Interviewer: What is the target, and where does the binder sit?

Designer: It is a bacterial para-aminobenzoate/anthranilate synthase glutamine amidotransferase component II. A 91-residue minibinder lays its second and third helices against a helix near the target's N-terminus and a loop near its C-terminus.

Interviewer: The target sequence is: MILMIDNYDSFTYNLVQYLSSLNEEVMVYRNDEITIEMIENMNPDIIVISPGPCTPDEAGISKQAVEIFKGRIPILGICLGHQTIGRVFGGNIVKANEPVHGKVHEISHDGKGVFEGLKNPLKVTRYHSLVVEKETLPECLEISAQTKDGEIMGLRHKEYEIEGVQFHPEAILTEMGLEMLRNFLVQAKQRRMK

The starting binder is: QIVQVGNFTLPISRESIHNLEEYALEQGVFTPGVEEQIREALRVLLEMLEEGESDEEIAAFIERFVEFVRIHNLDGDEDFAERLLEFLASQ

The two are predicted to dock like this:
Amino acid sequence: MILMIDNYDSFTYNLVQYLSSLNEEVMVYRNDEITIEMIENMNPDIIVISPGPCTPDEAGISKQAVEIFKGRIPILGICLGHQTIGRVFGGNIVKANEPVHGKVHEISHDGKGVFEGLKNPLKVTRYHSLVVEKETLPECLEISAQTKDGEIMGLRHKEYEIEGVQFHPEAILTEMGLEMLRNFLVQAKQRRMK
Amino acid sequence: QIVQVGNFTLPISRESIHNLEEYALEQGVFTPGVEEQIREALRVLLEMLEEGESDEEIAAFIERFVEFVRIHNLDGDEDFAERLLEFLASQ
Repeated sequence: MILMIDNYDSFTYNLVQYLSSLNEEVMVYRNDEITIEMIENMNPDIIVISPGPCTPDEAGISKQAVEIFKGRIPILGICLGHQTIGRVFGGNIVKANEPVHGKVHEISHDGKGVFEGLKNPLKVTRYHSLVVEKETLPECLEISAQTKDGEIMGLRHKEYEIEGVQFHPEAILTEMGLEMLRNFLVQAKQRRMK
Repeated sequence: QIVQVGNFTLPISRESIHNLEEYALEQGVFTPGVEEQIREALRVLLEMLEEGESDEEIAAFIERFVEFVRIHNLDGDEDFAERLLEFLASQ
């Protein structure tokens, strides 16, 4: 069972539909409708943190969920969720040079984690005005994907089962977005069986 | 332009793309947000065709498109992707 923390994003249900198509049960709660105690009692197999407006500091329980469940529950962050992961581990969230509203750009990636076995480069859909600052990226995070000019598009924790992508794998114009989600689910399940 | 997706031979043109759009939106049930994504995706497909993208790239895009539309059709028609390919093949 997957817990989706919904940060009031217009397209959260596209993400839910993709995950459900991979035969997963998805429970959706808005970031102000669920508590740490409820998450503890639910004991989800995976936490997914959705896109959303504003910054991680305004995303309700999302930061706290990453802080408390890191190393205990696999966590995937999308757009705002990716930024939330960056912020929790000590990174800075800054304005992008140019805000992006539904543009398709190429990214390169490291072929690991969510990118396992996928073509490189990939075309992805971006909807964001904020990014994780590269210059202050904490040592515990590694860059899994970036644009040609070096803007971070994916992060992975070096120790915990935690990944984030700045772009939208749930968008129709993102190449292999469903496969990225499948990769995370498969790897999280393999980890549990150890 | 003629591309192969699975067992389907697909004539791809401005007209067939337009007809696919009308057919998909008429036959499926979508939220307004998904309808907008369908229109945007088919506009991109037309641009790919007009810019001379390879048959491989166009076929991969169509496979992704029909699967996206099937997944997000609120009617839950599991055969919707195949019906879209059949429709396009008939153009």

How should we read the results?

Designer: All structures and binding effects here are computed, and only experiments could confirm them. Each design makes swaps in the template, the best binder so far, and is compared with it.

Interviewer: Binder Gln37 hydrogen-bonds to the backbone of target Ile172, and Phe68 rests against target Tyr18 and Ile172. Does Gln37Leu+Phe68Ile reduce affinity?

Designer: Yes, predicted affinity falls sharply, and no reliable pose emerges. Leucine cannot make that hydrogen bond, though either swap could be responsible.

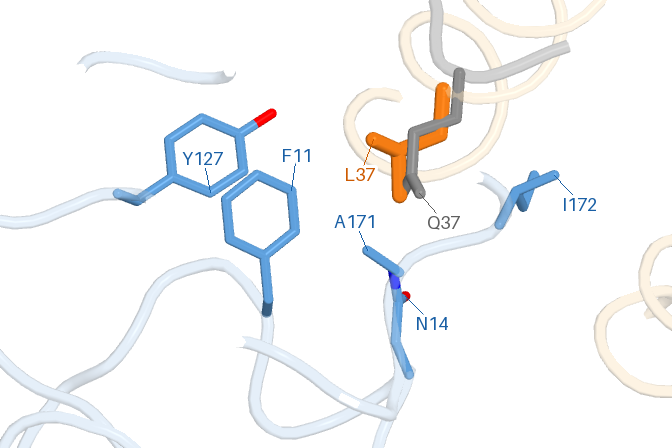
Gln37Leu near target Asn14 and Ile172, with the old side chain gray, the new one orange and target residues blue. In every panel, a dashed line is a polar contact in that particular model; only those that persist from model to model count as bonds in the text.

Interviewer: Binder Glu53, in a loop, grazes target Lys123, while Glu57 on helix 3 sits near like-charged target Glu175. How does Glu53Trp+Glu57Trp compare with the template?

Designer: It is predicted to bind far worse, with uncertain placement. Two bulky aromatics may cost more than any relief of charge repulsion provides.

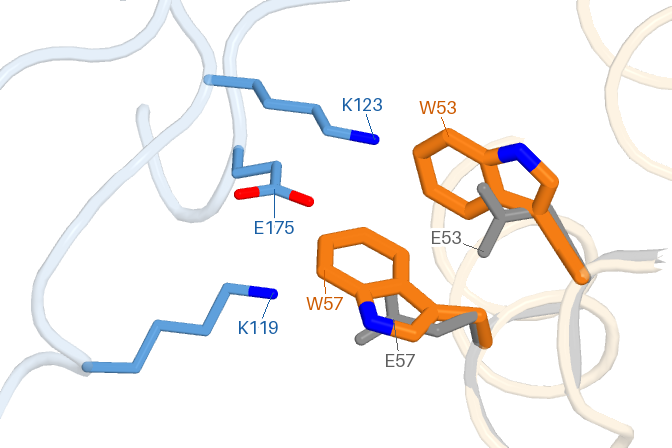
Glu53Trp+Glu57Trp overlaid on the template's pose, near target Lys119, Lys123 and Glu175.

Interviewer: On helix 3, Arg64 bonds to target Ile172's backbone and touches Glu175; binder His72 contacts target Asn14, Gln17 and Tyr18. Is Arg64Lys+His72Tyr a gain, a loss or neutral?

Designer: A predicted loss, without a dependable pose. Lysine may miss arginine's bond, or tyrosine may crowd the target helix.

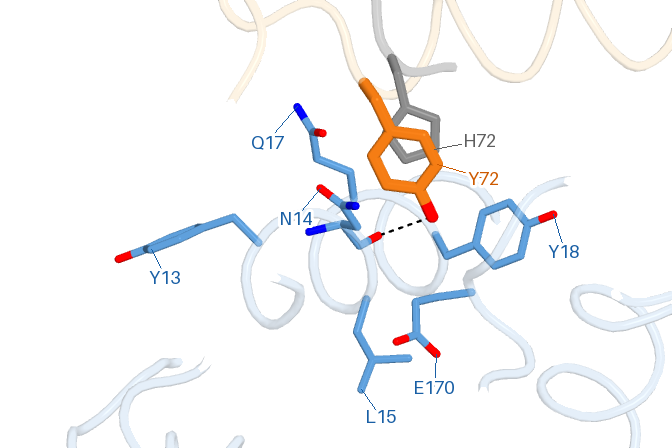
His72Tyr beside target Asn14, Gln17 and Tyr18.

Interviewer: Also on helix 3, Phe61 touches target Leu173, and Ile71 meets target Gln17, Tyr18 and Ser21. Does Phe61Ile+Ile71Ser weaken binding?

Designer: Yes, in the prediction, and the pose is unresolved. Serine plausibly offers too little nonpolar surface, but its effect isn't isolated.

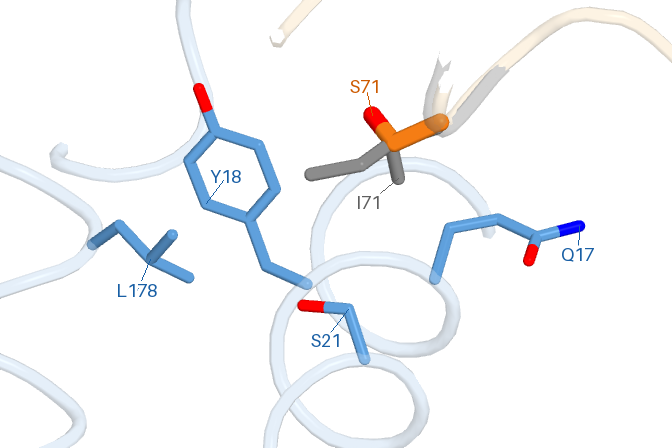
Ile71Ser overlaid on the template's pose, near target Gln17, Tyr18 and Ser21.

Interviewer: Phe68Met+His72Ser replaces two binder rings that touch target Tyr18. How does it compare?

Designer: Predicted binding is comparable, so the template stays. Met68 keeps the contacts with target Tyr18 and Ile172, and Ser72 hydrogen-bonds to target Asn14, perhaps offsetting lost packing. Along the target loop, binder Gln37 gains packing, Ala41 switches from target Ile172 to Leu173, and binder Phe65 leaves Ile172.

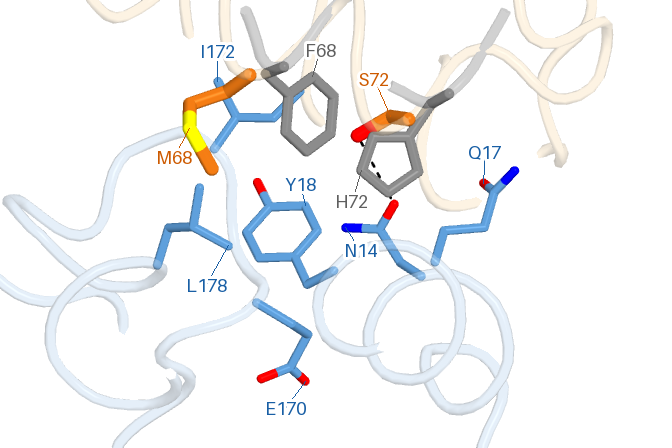
Phe68Met+His72Ser among target Asn14, Tyr18 and Ile172.

Interviewer: Gln37Gly+Glu57Phe removes the side chain bonding to target Ile172 and the charge near target Glu175. Gain, loss or neutral?

Designer: A large predicted loss, with no trustworthy pose. Glycine gives up the bond and may also loosen helix 2.

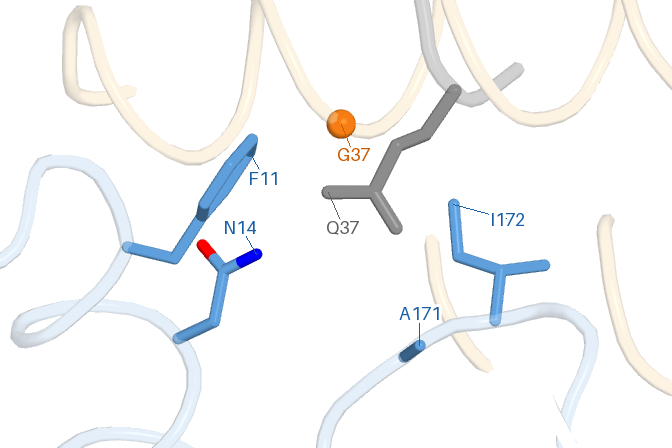
Gln37Gly near target Phe11, Asn14 and Ile172.

Interviewer: Glu40 on helix 2 only brushes target Leu173, while binder His72 lies against the target helix. Does Glu40Asp+His72Tyr lower affinity?

Designer: Yes, computed affinity drops and the placement is unclear. Both designs with Tyr72 suffer, suggesting that its long ring fits poorly.

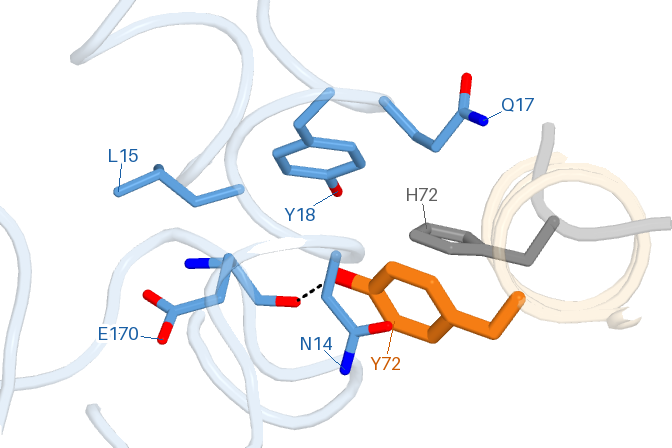
His72Tyr near target Asn14, Gln17, Tyr18 and Glu170.

Interviewer: On helix 2, Gln37 bonds to target Ile172 and Val44 touches target Leu173. Where does Gln37Met+Val44Met stand against the template?

Designer: It is expected to bind far worse, and has no settled pose. Methionine is about glutamine's size but lacks its amide, hinting that polarity matters at 37.

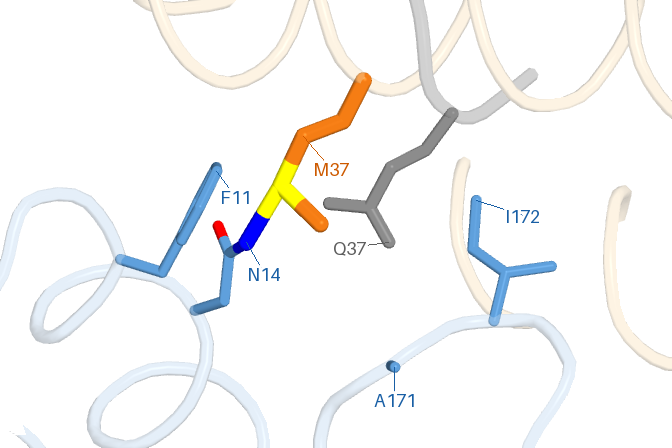
Gln37Met near target Asn14, Ala171 and Ile172.

Interviewer: Gly33 on helix 2 scarcely reaches target Phe11, and binder His72 meets target Asn14, Gln17 and Tyr18. How would you label Gly33His+His72Leu?

Designer: A large predicted gain, and it becomes the template. His33 lies against target Ser10 and Phe11. Leu72 contacts target Tyr13, Asn14 and Gln17, and its backbone hydrogen-bonds to Tyr13. Binder Gln37 moves its bond from target Ile172 to Asn14, while binder Arg64 and Phe65 lose some packing on the loop. Fuller coverage of the target helix probably helps, though neither swap can take sole credit.

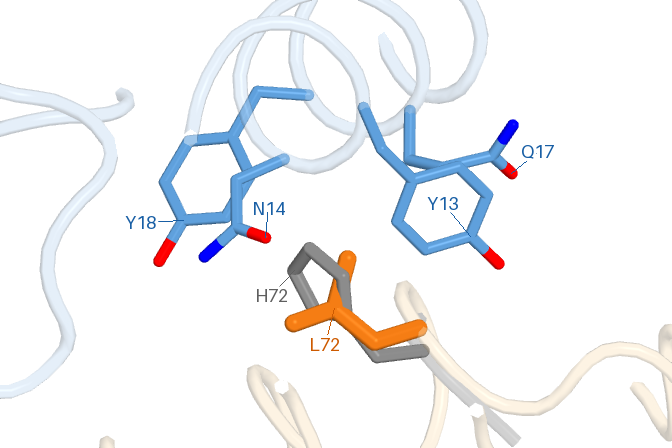
His72Leu beside target Tyr13, Asn14, Gln17 and Tyr18.

Interviewer: Binder Gln37 now bonds to target Asn14, and Phe65 just skims target Ile172. Does Gln37Tyr+Phe65Tyr reduce affinity?

Designer: Yes, the predicted drop is steep, leaving no convincing pose. A ring at 37 may be too bulky between the target's helix and loop.

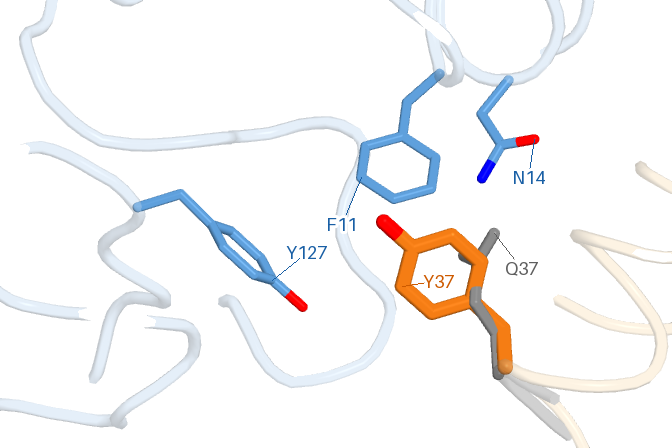
Gln37Tyr near target Phe11, Asn14 and Tyr127.

Interviewer: His33Ser+Gln37Tyr changes the residue touching target Ser10 and Phe11, and the one bonding to Asn14. How does that compare?

Designer: Modelled binding is far worse, with the pose undetermined. Tyr37 is again a suspect, although serine could also sacrifice histidine's packing.

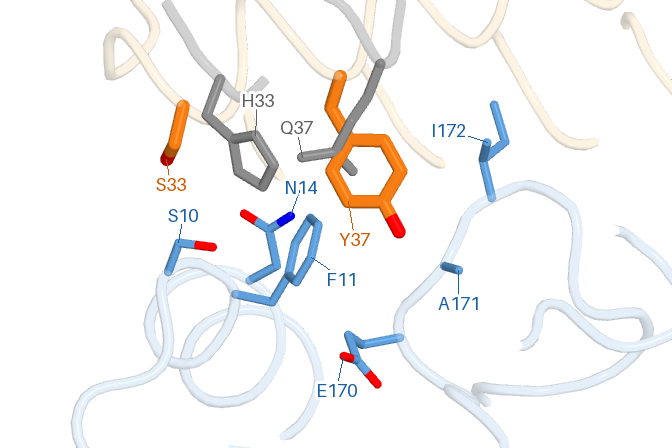
His33Ser+Gln37Tyr near target Ser10, Phe11, Asn14 and Ile172.

Interviewer: Binder His33 covers target Ser10 and Phe11, and Phe68 covers target Tyr18 and Ile172. Is His33Trp+Phe68Val a gain, a loss or neutral?

Designer: A predicted loss. Trp33 touches target Phe11 and Asn14 and hydrogen-bonds to Tyr127, while Val68 keeps the same partners. However, the binder shifts: its Val34 leaves target Tyr13, and its Gln37 trades target Asn14 for Ile172. The new contacts may not repay that displacement.

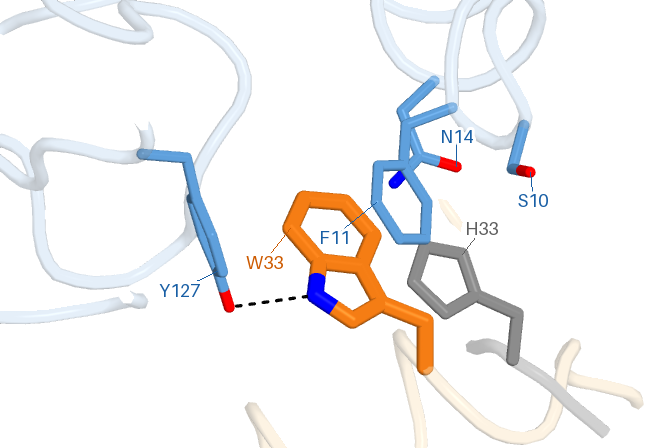
His33Trp among target Ser10, Phe11, Asn14 and Tyr127.

Interviewer: Binder Arg64 bonds to target Ile172's backbone, and Ile71 sits against target Gln17, Tyr18 and Ser21. Does Arg64Met+Ile71Tyr weaken binding?

Designer: Yes, greatly, by prediction. Without a reliable pose I can only infer why: methionine cannot supply arginine's hydrogen bond, and tyrosine may overfill isoleucine's space.

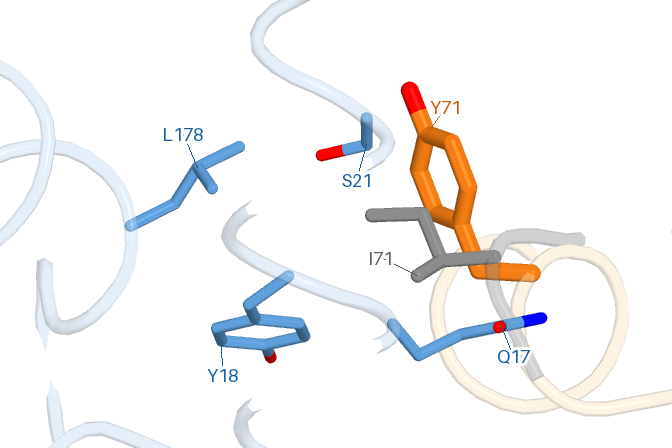
Ile71Tyr near target Gln17, Tyr18, Ser21 and Leu178.

Interviewer: Binder Phe61 touches target Leu173, and Leu72 meets target Tyr13, Asn14 and Gln17. After Phe61Val+Leu72Ser, how does the binder compare?

Designer: It is predicted to bind worse. Val61 makes no lasting contact, and Ser72 hydrogen-bonds to target Asn14 and, through its backbone, Gln17. Binder positions 34 and 72 both lose target Tyr13, which may outweigh the contacts regained on the target loop.

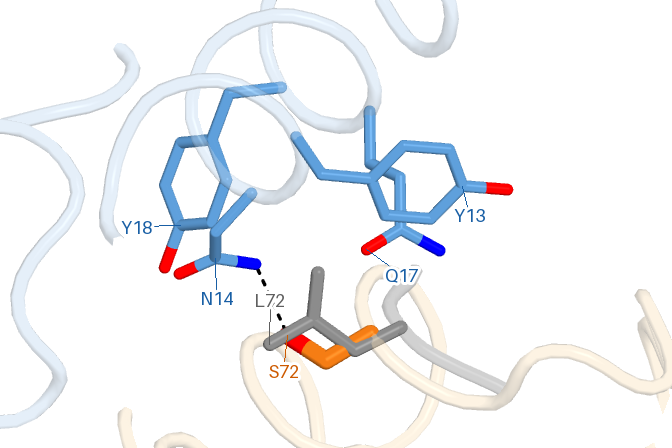
Leu72Ser beside target Tyr13, Asn14 and Gln17.

Interviewer: Gln37Leu+Phe68Ala replaces the amide bonding to target Asn14 and the ring on target Tyr18 and Ile172. Which label fits?

Designer: A large computed loss, with no clear placement. Removing a hydrogen bond and most of a hydrophobic side chain together probably costs too much.

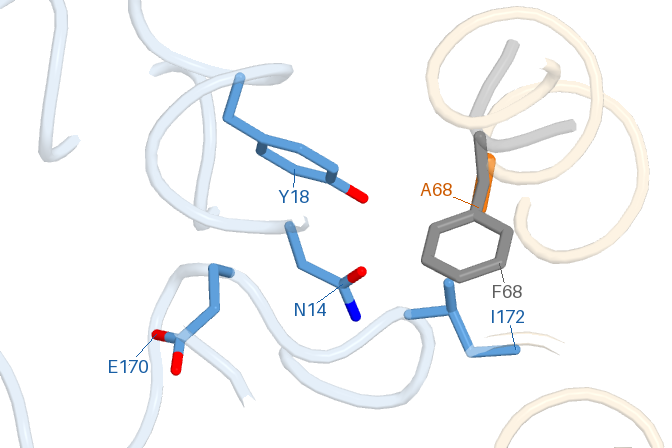
Phe68Ala near target Tyr18 and Ile172.

Interviewer: Neither Thr31, in a binder loop, nor Glu67, on helix 3, touches the target consistently. Does Thr31Pro+Glu67Arg reduce affinity?

Designer: No, it raises predicted affinity, and this becomes the template. Pro31 rests on target Tyr13, while Arg67 lies against target Leu178 and forms a salt bridge with Glu179. Binder His33 leaves target Phe11, touches Tyr13, and hydrogen-bonds to Asn14 and the Ser10 backbone. Added packing and complementary charge could both contribute.

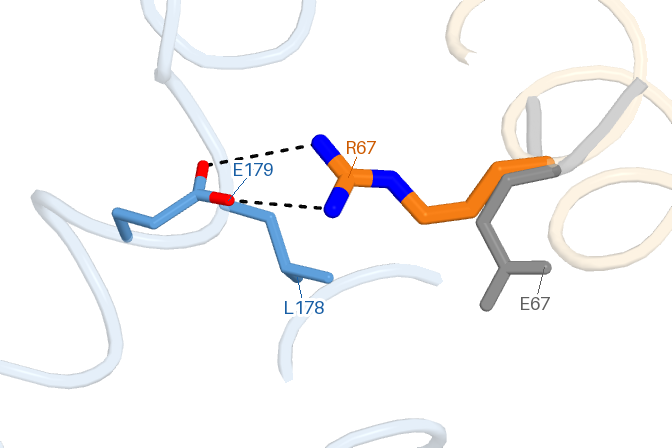
Glu67Arg beside target Leu178 and Glu179.

Interviewer: Binder Gln37 bonds to target Asn14, and Phe61 leans on target Leu173. How does Gln37Glu+Phe61Leu compare with this template?

Designer: It is predicted to bind better, and both swaps are kept. Glu37 touches target Phe11 and hydrogen-bonds to both Asn14 and the Ile172 backbone, while Leu61 only grazes target Leu173. A carboxylate can accept bonds on both oxygens, so bridging helix and loop is a plausible reason, though it isn't isolated.

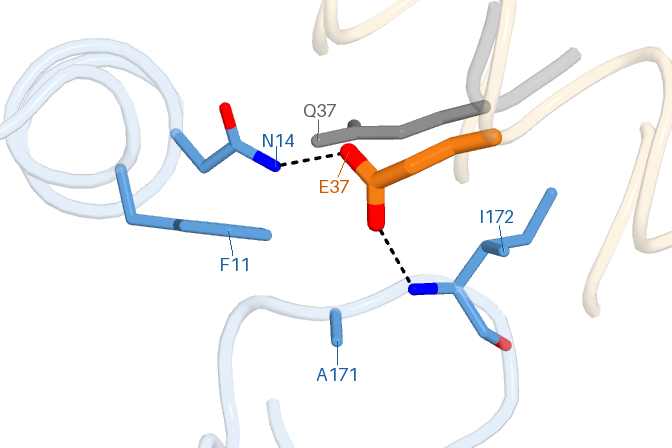
Gln37Glu among target Phe11, Asn14, Ala171 and Ile172.

Interviewer: Which design is best overall?

Designer: That one, carrying Thr31Pro+Gly33His+Gln37Glu+Phe61Leu+Glu67Arg+His72Leu. It is predicted to bind far better than the starting binder, with a confidently modelled interface.

Its sequence is: QIVQVGNFTLPISRESIHNLEEYALEQGVFPPHVEEEIREALRVLLEMLEEGESDEEIAALIERFVRFVRILNLDGDEDFAERLLEFLASQ

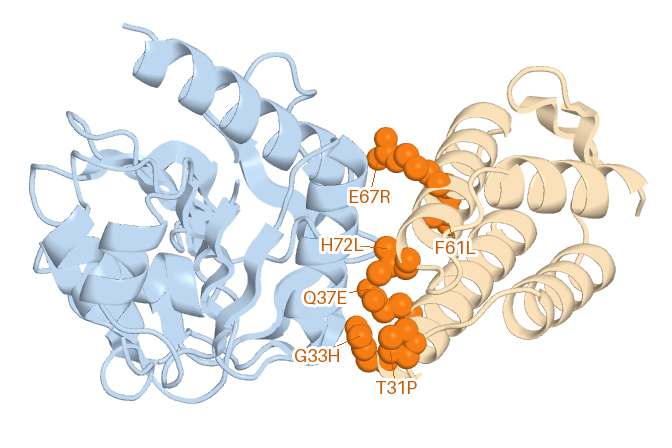
The final complex, with the target pale blue, the binder pale orange and side chains that differ from the start as orange spheres.

Interviewer: What does this target want from a binder?

Designer: The predictions favor a hydrogen-bond acceptor at binder position 37, with glutamate linking target Asn14 and Ile172. They favor surrounding target Tyr13 with binder Pro31, His33, Val34, Leu72 and Leu74, and covering target Tyr18 with hydrophobic side chains such as Phe68 and Ile71. Arginine suits binder position 64, reaching the target loop's backbone, and 67, facing target Glu179. Position 61 need not be aromatic.

They disfavor designs with glycine, nonpolar or aromatic residues at 37, tyrosine at 71 or 72, or small side chains at 68 or 71. Because the swaps come in pairs, each of these preferences remains an inference.